Antibody Fv recognition of a DUF5615 protein

The target was the DUF5615 domain-containing protein of a Chloroflexota bacterium.

Target sequence: MPLALLCDEHIDYDIIVGLVGQGIDAVSAQQIGLAATDDALILAEARRLGRVIYTGDDDYLLLNSSGILHPGIFYHHPLKYSIGQAIDAVATACQVLSAEEMANRVEFL

Starting Fv, with the heavy chain (HC) and light chain (LC) each numbered sequentially: VH: DVQLQESGPSLVKPSQTLSLTCSVTGDSIRNYYWSWIRKFPGNRLEYMGFVSQDGSAYYNPSLKSRISITRDTSKNQYYLDLNSVTTEDTATYYCANSKGYYWGQGTLVTVSA VL: DIVLTQSPATLSVTPGNSVSLSCRASQSIEGVLHWYQQKSHESPRLLIKYGKGLLSGIPSRFSGSGSGTDFTLSINSVETEDFGMYFCQQTYTQHHTFGGGTKLEIK

Co-folded model of the target and the binder:
């Protein structure tokens, strides 16, 4: 079963739409009614909903290395991909990786 | 090289509204969450609230009836309005991004008759 | 509100010695605690995020530990530029709160 995503507020909305169009269950924090100021609030909701966090924010790398547990993080630099390339990379990762493999792991895309 | 600068009055009379501006350079304020924090005499810090990327705001419950935090993306500025001030609102006011990486220099506001 | 209690309120130390500053949360905040330094007439400066994450450009003599409710900032071999106020902050909930601060002073 493909991984579901919680996209942080910096992810381009067109990427989220494209992921949904490819059958990936992807939402942003704002779409599910979060008014989060801090990455930790997003993390708590990701755990509650069992979603891998999709982000380009380096703070999630610090969060992971500090030992805070999470369902998994997909990270790439905001400038690495075009919108279409990001959709393809992220959707592939959602389809090939399992929730068990992603637990407490950063996947650099 | 994101930089923040507070501006506004240094003296406000009791019962008036304290209004401050934070001017941001080096990046668009649309890209971040933006906070106001104040430091009282005696070095106590108080988180006042934030405005998010979509313009929605969160307020410290102790201030909720009197505070407003807004933004103007065309001017790259965000604002604090604190109504009905008393001498207990005397503090140094800081603007900062909510993640804590960038802070203004702070502006002392004295509330006095 | 999540209350953060910092102790001691003041810590006197001779340069070269090591110190530990405590921050205790009134409920679990997991690891979502951040440490700031504020010197006289300066704005707060972020040192550590998420309890343990030392920021780039911060000297390696600073370190953080703890999770849940008990957090410690350690300064190994204090230098004269380290004197000032230290604050912890939690951002686990939307209502971010700060600790009362620890003043690190010479002697």
């Amino acid at each position: 079963m493909p991984l579901a995503l919680l996209c942080d507020e910096h992810i381009d909305y067109d990427i989220i739409v494209g992921l949904v169009g490819q059958g990936i269950d992807a939402v942003s924090a704002q779409q599910i009614g979060l008014a989060a100021t801090d990455d930790a609030l997003i993390l708590a909701e990701a755990r509650r909903l069992g979603r891998v966090i999709y982000t380009g924010d380096d703070d999630y790398l610090l969060l992971n290395s500090s030992g805070i547990l999470h369902p998994g993080i997909f990270y790439h630099h905001p400038l690495k991909y075009s919108i279409g390339q990001a959709i393809d990379a992220v959707a592939t990762a959602c389809q090939v990786l399992s929730a068990e493999e992603m637990a407490n792991r950063v996947e650099f895309l | 090289d994101v930089q923040l600068q507070e501006s506004g009055p240094s003296l406000v009379k009791p019962s008036q509204t304290l209004s401050l501006t934070c001017s941001v350079t080096g990046d668009s304020i649309r890209n971040y969450y933006w906070s106001w924090i104040r430091k009282f005499p005696g070095n106590r810090l108080e988180y006042m609230g934030f405005v998010s990327q979509d313009g929605s705001a969160y307020y410290n419950p102790s201030l909720k009836s009197r505070i407003s935090i807004t933004r103007d993306t065309s001017k790259n500025q965000y604002y604090l309005d604190l109504n009905s001030v008393t001498t207990e609102d005397t503090a140094t006011y800081y603007c900062a991004n909510s993640k804590g990486y960038y802070w203004g220099q702070g502006t002392l506001v004295t509330v006095s008759a | 509100d999540i209350v953060l209690t910092q102790s001691p309120a003041t810590l006197s130390v001779t340069p070269g010695n090591s110190v530990s500053l405590s921050c205790r949360a009134s409920q679990s905040i997991e690891g979502v605690l951040h440490w700031y330094q504020q010197k006289s007439h300066e704005s707060p400066r972020l040192l550590i995020k998420y309890g343990k994450g030392l920021l780039s450009g911060i000297p390696s003599r600073f370190s953080g530990s703890g999770s849940g409710t008990d957090f410690t900032l350690s300064i190994n071999s204090v230098e004269t530029e380290d004197f000032g106020m230290y604050f912890c902050q939690q951002t686990y909930t939307q209502h971010h709160t700060f600790g009362g601060g620890t003043k690190l002073e010479i002697k």

All structures and binding effects described here were predicted by computation, and none was measured.

1. The first design changed HC serine 98 to tyrosine and LC lysine 49 to arginine. The serine had no lasting target contact, and the lysine, a framework residue, grazed target Asp59 and Leu62. Predicted binding was far weaker than for the starting Fv, which remained the reference. No reliable pose emerged, so contacts could not explain the loss.

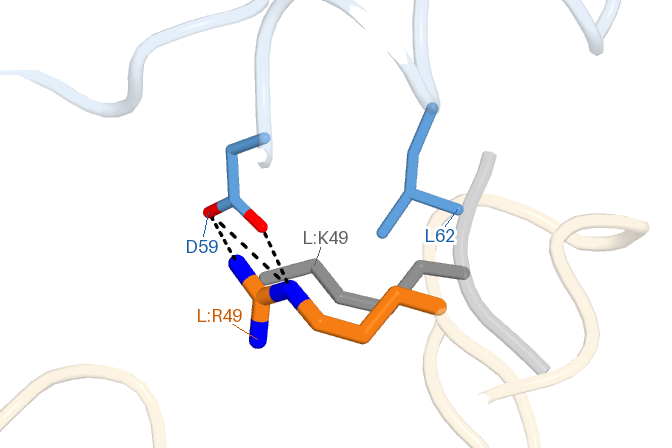
LC lysine 49 to arginine near target Asp59 and Leu62, with the old side chain gray, the new one orange and target residues blue. Here and below, any dashes link polar atoms that lie close in one sampled model; the discussion ignores those that don't recur across predictions.

2. This design changed HC tyrosine 33 to valine, LC tyrosine 50 to isoleucine and LC glycine 53 to valine. HC Tyr33 had rested against target Glu9, Ala36 and Thr37 and hydrogen-bonded to the Ala36 backbone. LC Tyr50 had covered target Asp59, Leu62 and Leu63, while LC Gly53 brushed Leu62. The design was predicted to bind much more weakly and could not be placed with confidence. Losing both aromatic rings may have removed too much packing surface.

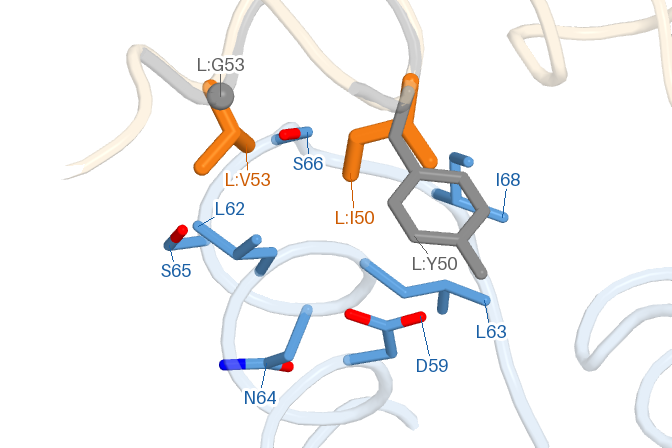
LC tyrosine 50 to isoleucine and glycine 53 to valine, overlaid on the earlier pose beside target Asp59, Leu62, Leu63 and Ser66.

3. HC tyrosine 33 went to arginine, HC tyrosine 101 to threonine and LC glutamate 30 to leucine. HC Tyr33 had lain on target Glu9, Ala36 and Thr37, HC Tyr101 had hydrogen-bonded to target Asp59, and the glutamate had scarcely reached target Arg47. Predicted binding was essentially unchanged, and the reference stood. HC Arg33 formed a salt bridge with target Asp38 and bonded to the backbone of Ala35 and Thr37, while LC Leu30 met target Ile68. HC Thr101 made no lasting contact, so gains and losses may have cancelled.

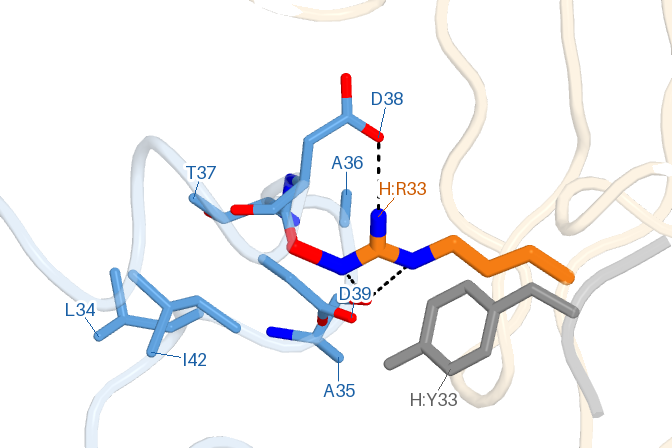
HC tyrosine 33 to arginine beside target Ala35, Ala36, Thr37 and Asp38.

4. LC threonine 91, which touched and hydrogen-bonded to target Asp38, was changed to lysine. The design was predicted to bind more weakly. The lysine lay against Asp38 without a salt bridge, and LC His96 supplied a hydrogen bond instead, while HC Tyr33 lost contact with target Glu9. The longer side chain probably could not aim its charge at the carboxylate.

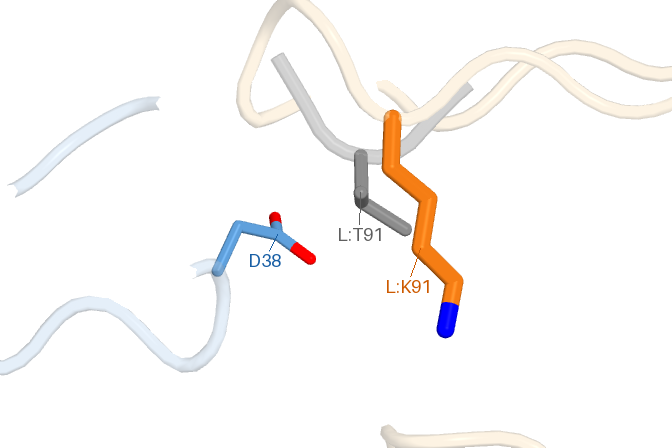
LC threonine 91 to lysine beside target Asp38.

5. HC phenylalanine 50 was changed to leucine, LC glycine 31 to aspartate and LC tyrosine 92 to aspartate. The phenylalanine had no steady partner, while the glycine and tyrosine skimmed target Ile68 and Leu41, respectively. Weaker binding was predicted. HC Leu50 reached target Ala36, but HC Lys99 lost its salt bridge to target Asp59, and HC Tyr33 its backbone bond. The added carboxylates may have been unwelcome near an already acidic surface.

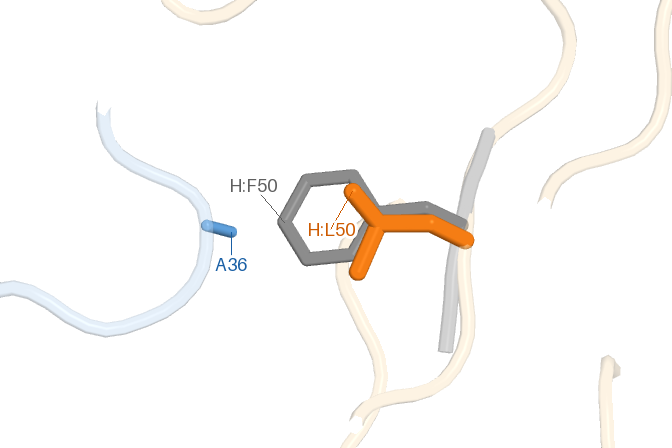
HC phenylalanine 50 to leucine near target Ala36, with the old binder overlaid on the new pose.

6. HC phenylalanine 50, with no steady target contact, was changed to methionine. Predicted binding stayed about the same, and the change was not kept. The methionine touched target Ala36, and HC Gln53 gained a hydrogen bond to target His10, but these additions apparently counted for little.

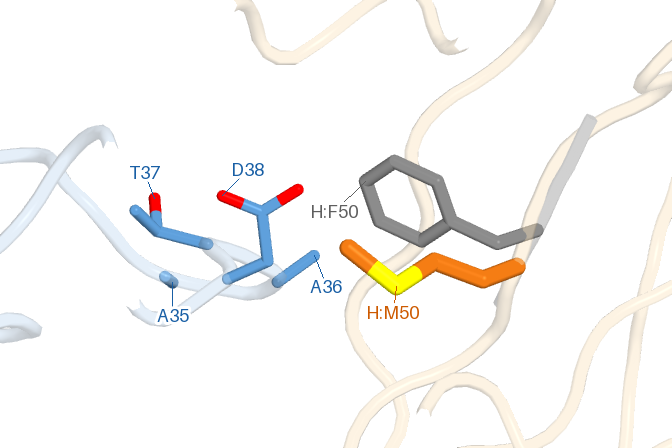
HC phenylalanine 50 to methionine near target Ala35, Ala36, Thr37 and Asp38.

7. LC tyrosine 50, lying across the helical target residues Asp59, Leu62 and Leu63, was changed to glutamate. This design was predicted to bind far more weakly, with no dependable pose. A carboxylate here would probably repel Asp59 and cover the leucines poorly.

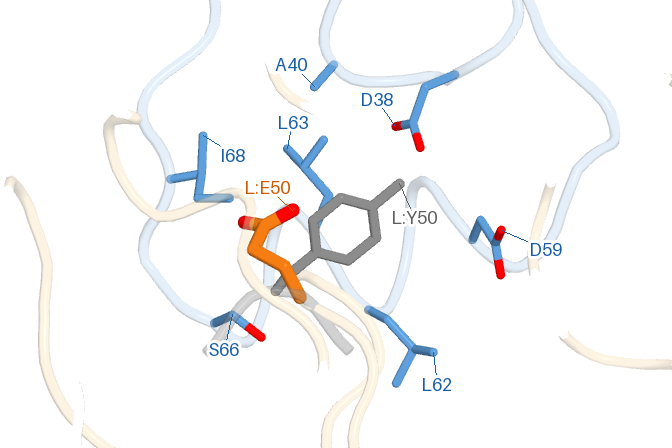
LC tyrosine 50 to glutamate, overlaid on the earlier pose beside target Asp59, Leu62 and Leu63.

8. The changes were LC valine 32 to serine, LC tyrosine 50 to glycine and LC threonine 93 to arginine. The valine had contacted target Ala40, the tyrosine had covered Asp59, Leu62 and Leu63, and the threonine had grazed Leu41. The design was predicted to bind about as tightly as the reference, which was retained. The pose shifted: LC Gly50 made no lasting contact, LC Ser32 met target Asp38, and HC Arg30 formed salt bridges with target Asp12 and Asp14. Those pairings may have compensated for the missing ring.

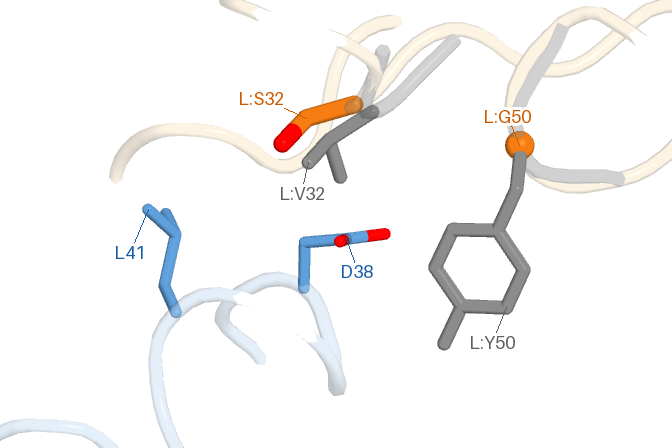
LC tyrosine 50 to glycine and valine 32 to serine, with target Asp38 and Leu41 and the old binder overlaid on the new pose.

9. HC phenylalanine 50 went to glutamine and HC lysine 99 to asparagine. The phenylalanine had no steady partner, whereas the lysine formed salt bridges with target Asp39, Asp57 and Asp59. Predicted binding weakened sharply, and no trustworthy pose was found. Removing the positive charge from this acidic cluster was the likely cause, although neither change was tested alone.

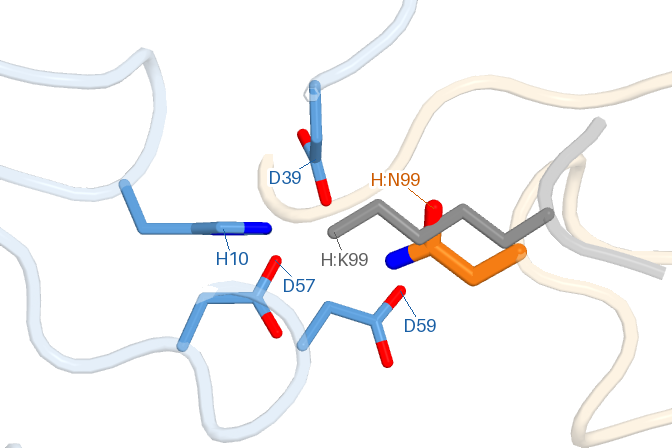
HC lysine 99 to asparagine among target His10, Asp39, Asp57 and Asp59.

10. HC aspartate 54 to serine was combined with LC tyrosine 50 to glutamate. The aspartate had only brushed target Gln30, while the tyrosine covered target Asp59, Leu62 and Leu63. The design was predicted to bind much more weakly and lacked a reliable pose. The glutamate, which had done the same alone in design 7, probably accounted for this.

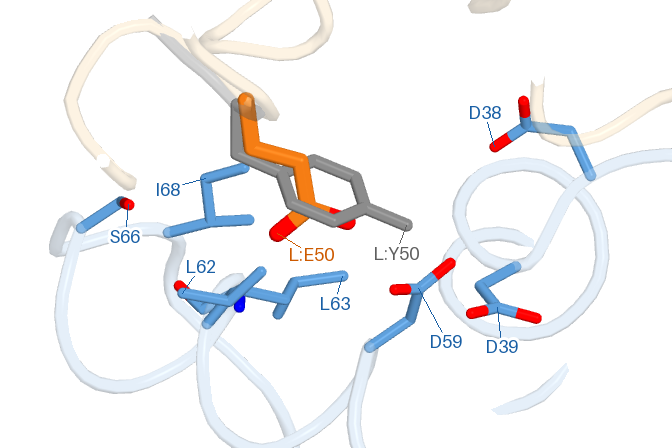
LC tyrosine 50 to glutamate, set onto the earlier pose near target Asp59, Leu62, Leu63 and Ser66.

11. HC tyrosine 33 was changed to arginine, HC glutamine 53 to methionine and LC glutamate 30 to tyrosine. The tyrosine had contacted target Glu9, Ala36 and Thr37, the glutamine had touched Glu9, and the glutamate had grazed Arg47. This design was predicted to bind more tightly and became the reference. HC Arg33 formed salt bridges with target Glu9 and Asp38 and bonded to the backbone of Ala35 and Thr37. HC Met53 lay against target Glu9 and His10, and LC Tyr30 against target Ser66, Gly67 and Ile68. The arginine had also appeared in design 3 without net benefit, so the gain may have depended on the accompanying changes or on keeping HC Tyr101.

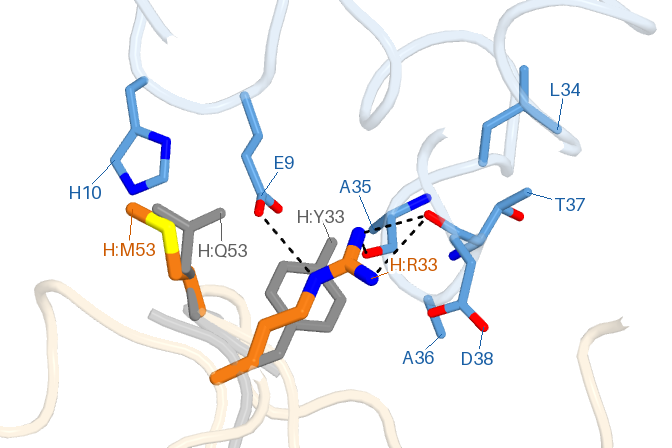
HC tyrosine 33 to arginine and glutamine 53 to methionine beside target Glu9, His10, Ala35, Thr37 and Asp38.

12. HC asparagine 31 went to serine, HC tyrosine 101 to asparagine and LC lysine 49 to asparagine. In the new reference, HC Asn31 bonded through its backbone to target His10 and HC Tyr101 only grazed target Asp59, while LC Lys49 formed a salt bridge with Asp59 and touched target Leu62. Far weaker binding was predicted. HC Ser31 kept the backbone bond, but HC Asn101 had no lasting contact, LC Asn49 hardly reached the target, and HC Lys99 lost its bridge to target Asp39. Poorer pairing with the acidic cluster was a plausible cause.

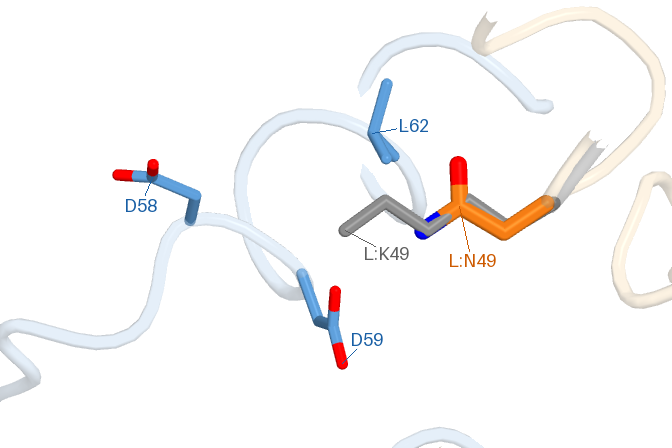
LC lysine 49 to asparagine near target Asp58, Asp59 and Leu62.

13. HC serine 52, which hydrogen-bonded to the backbone of target Ala35, was changed to tyrosine. The design was predicted to bind much more weakly. The tyrosine lay on target Ala35 and Ala36 and bonded to the Ala36 backbone, but HC Arg33 lost its bond to Ala35 and HC Phe50 lost a contact with Ala36. The large ring probably crowded its neighbours away from this loop.

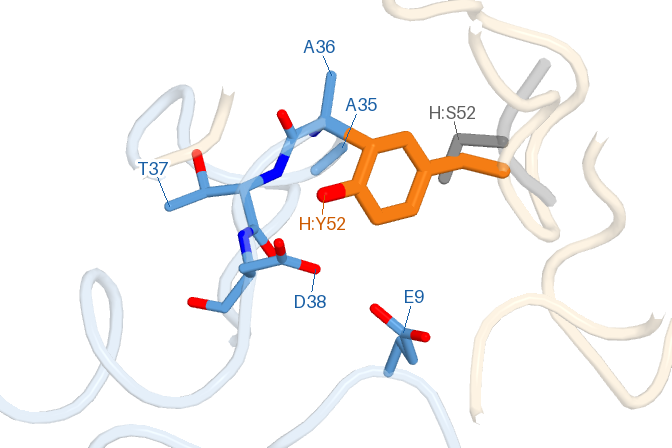
HC serine 52 to tyrosine beside target Ala35, Ala36 and Thr37.

14. LC histidine 96, which touched and hydrogen-bonded to target Asp38, was changed to arginine. Tighter binding was predicted, and this design became the reference. The arginine formed a salt bridge with Asp38, and its full positive charge probably suited the carboxylate better than a largely neutral histidine had. Set beside design 4, this suggested that placement mattered as well as charge.

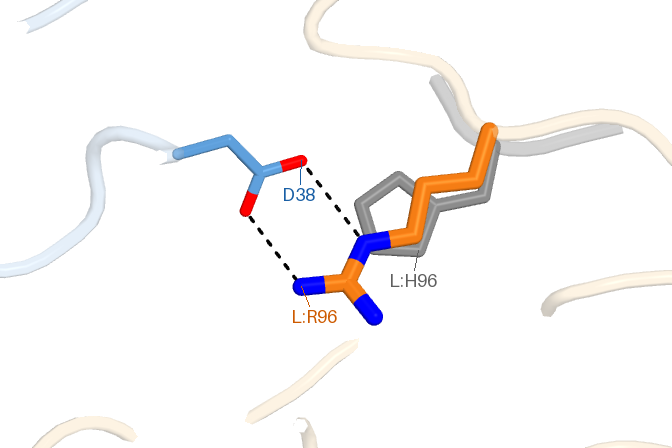
LC histidine 96 to arginine beside target Asp38.

15. HC tyrosine 32 was changed to arginine and LC glycine 53 to alanine. Neither old residue had steady contact with the target. The design was predicted to bind more tightly, and both changes were kept. LC Ala53 settled against target Leu62 and LC Gln94 gained packing with target Asp38, while HC Arg32 found no lasting partner. The added methyl group, longer-range attraction between the arginine and the acidic target, or both may have contributed.

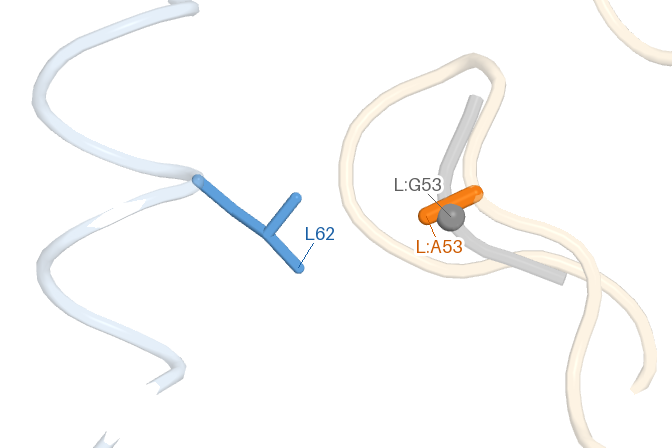
LC glycine 53 to alanine beside target Leu62.

Design 15 was the best overall, carrying its own changes and those of designs 11 and 14. It was predicted to bind far more tightly than the starting Fv, with a confidently modelled interface.

Final sequence: VH: DVQLQESGPSLVKPSQTLSLTCSVTGDSIRNRRWSWIRKFPGNRLEYMGFVSMDGSAYYNPSLKSRISITRDTSKNQYYLDLNSVTTEDTATYYCANSKGYYWGQGTLVTVSA VL: DIVLTQSPATLSVTPGNSVSLSCRASQSIYGVLHWYQQKSHESPRLLIKYGKALLSGIPSRFSGSGSGTDFTLSINSVETEDFGMYFCQQTYTQHRTFGGGTKLEIK

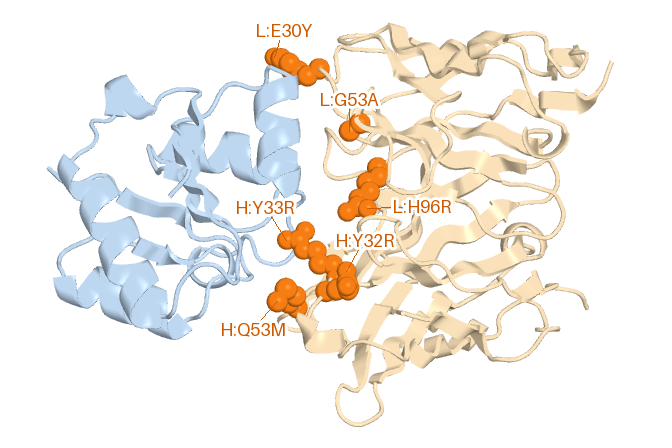
The whole final complex, with the target pale blue, the binder pale orange and side chains that differ from the start as orange spheres.

The predictions favored a binder that met the target's carboxylates with well-placed positive charges: HC Arg33 at Glu9 and Asp38, LC Arg96 at Asp38, HC Lys99 among Asp39, Asp57 and Asp59, and LC Lys49 at Asp59. The target loop from Ala35 to Asp38 offered backbone hydrogen bonds to HC Arg33, the small HC Ser52 and LC Gln94. Aromatic and nonpolar side chains completed the preferred interface, with LC Tyr50 and LC Ala53 at target Leu62, LC Tyr30 and LC Tyr92 at target Ile68, and HC Met53 at target Glu9 and His10.

The predictions disfavored glutamate at LC 50, a bulky ring at HC 52 and lysine at LC 91. On the less certain evidence of combined changes, they also argued against removing HC Lys99 or LC Lys49, and against adding aspartates at LC 31 and LC 92. Loss of the LC Tyr50 ring was tolerated only in a shifted pose with new salt bridges elsewhere.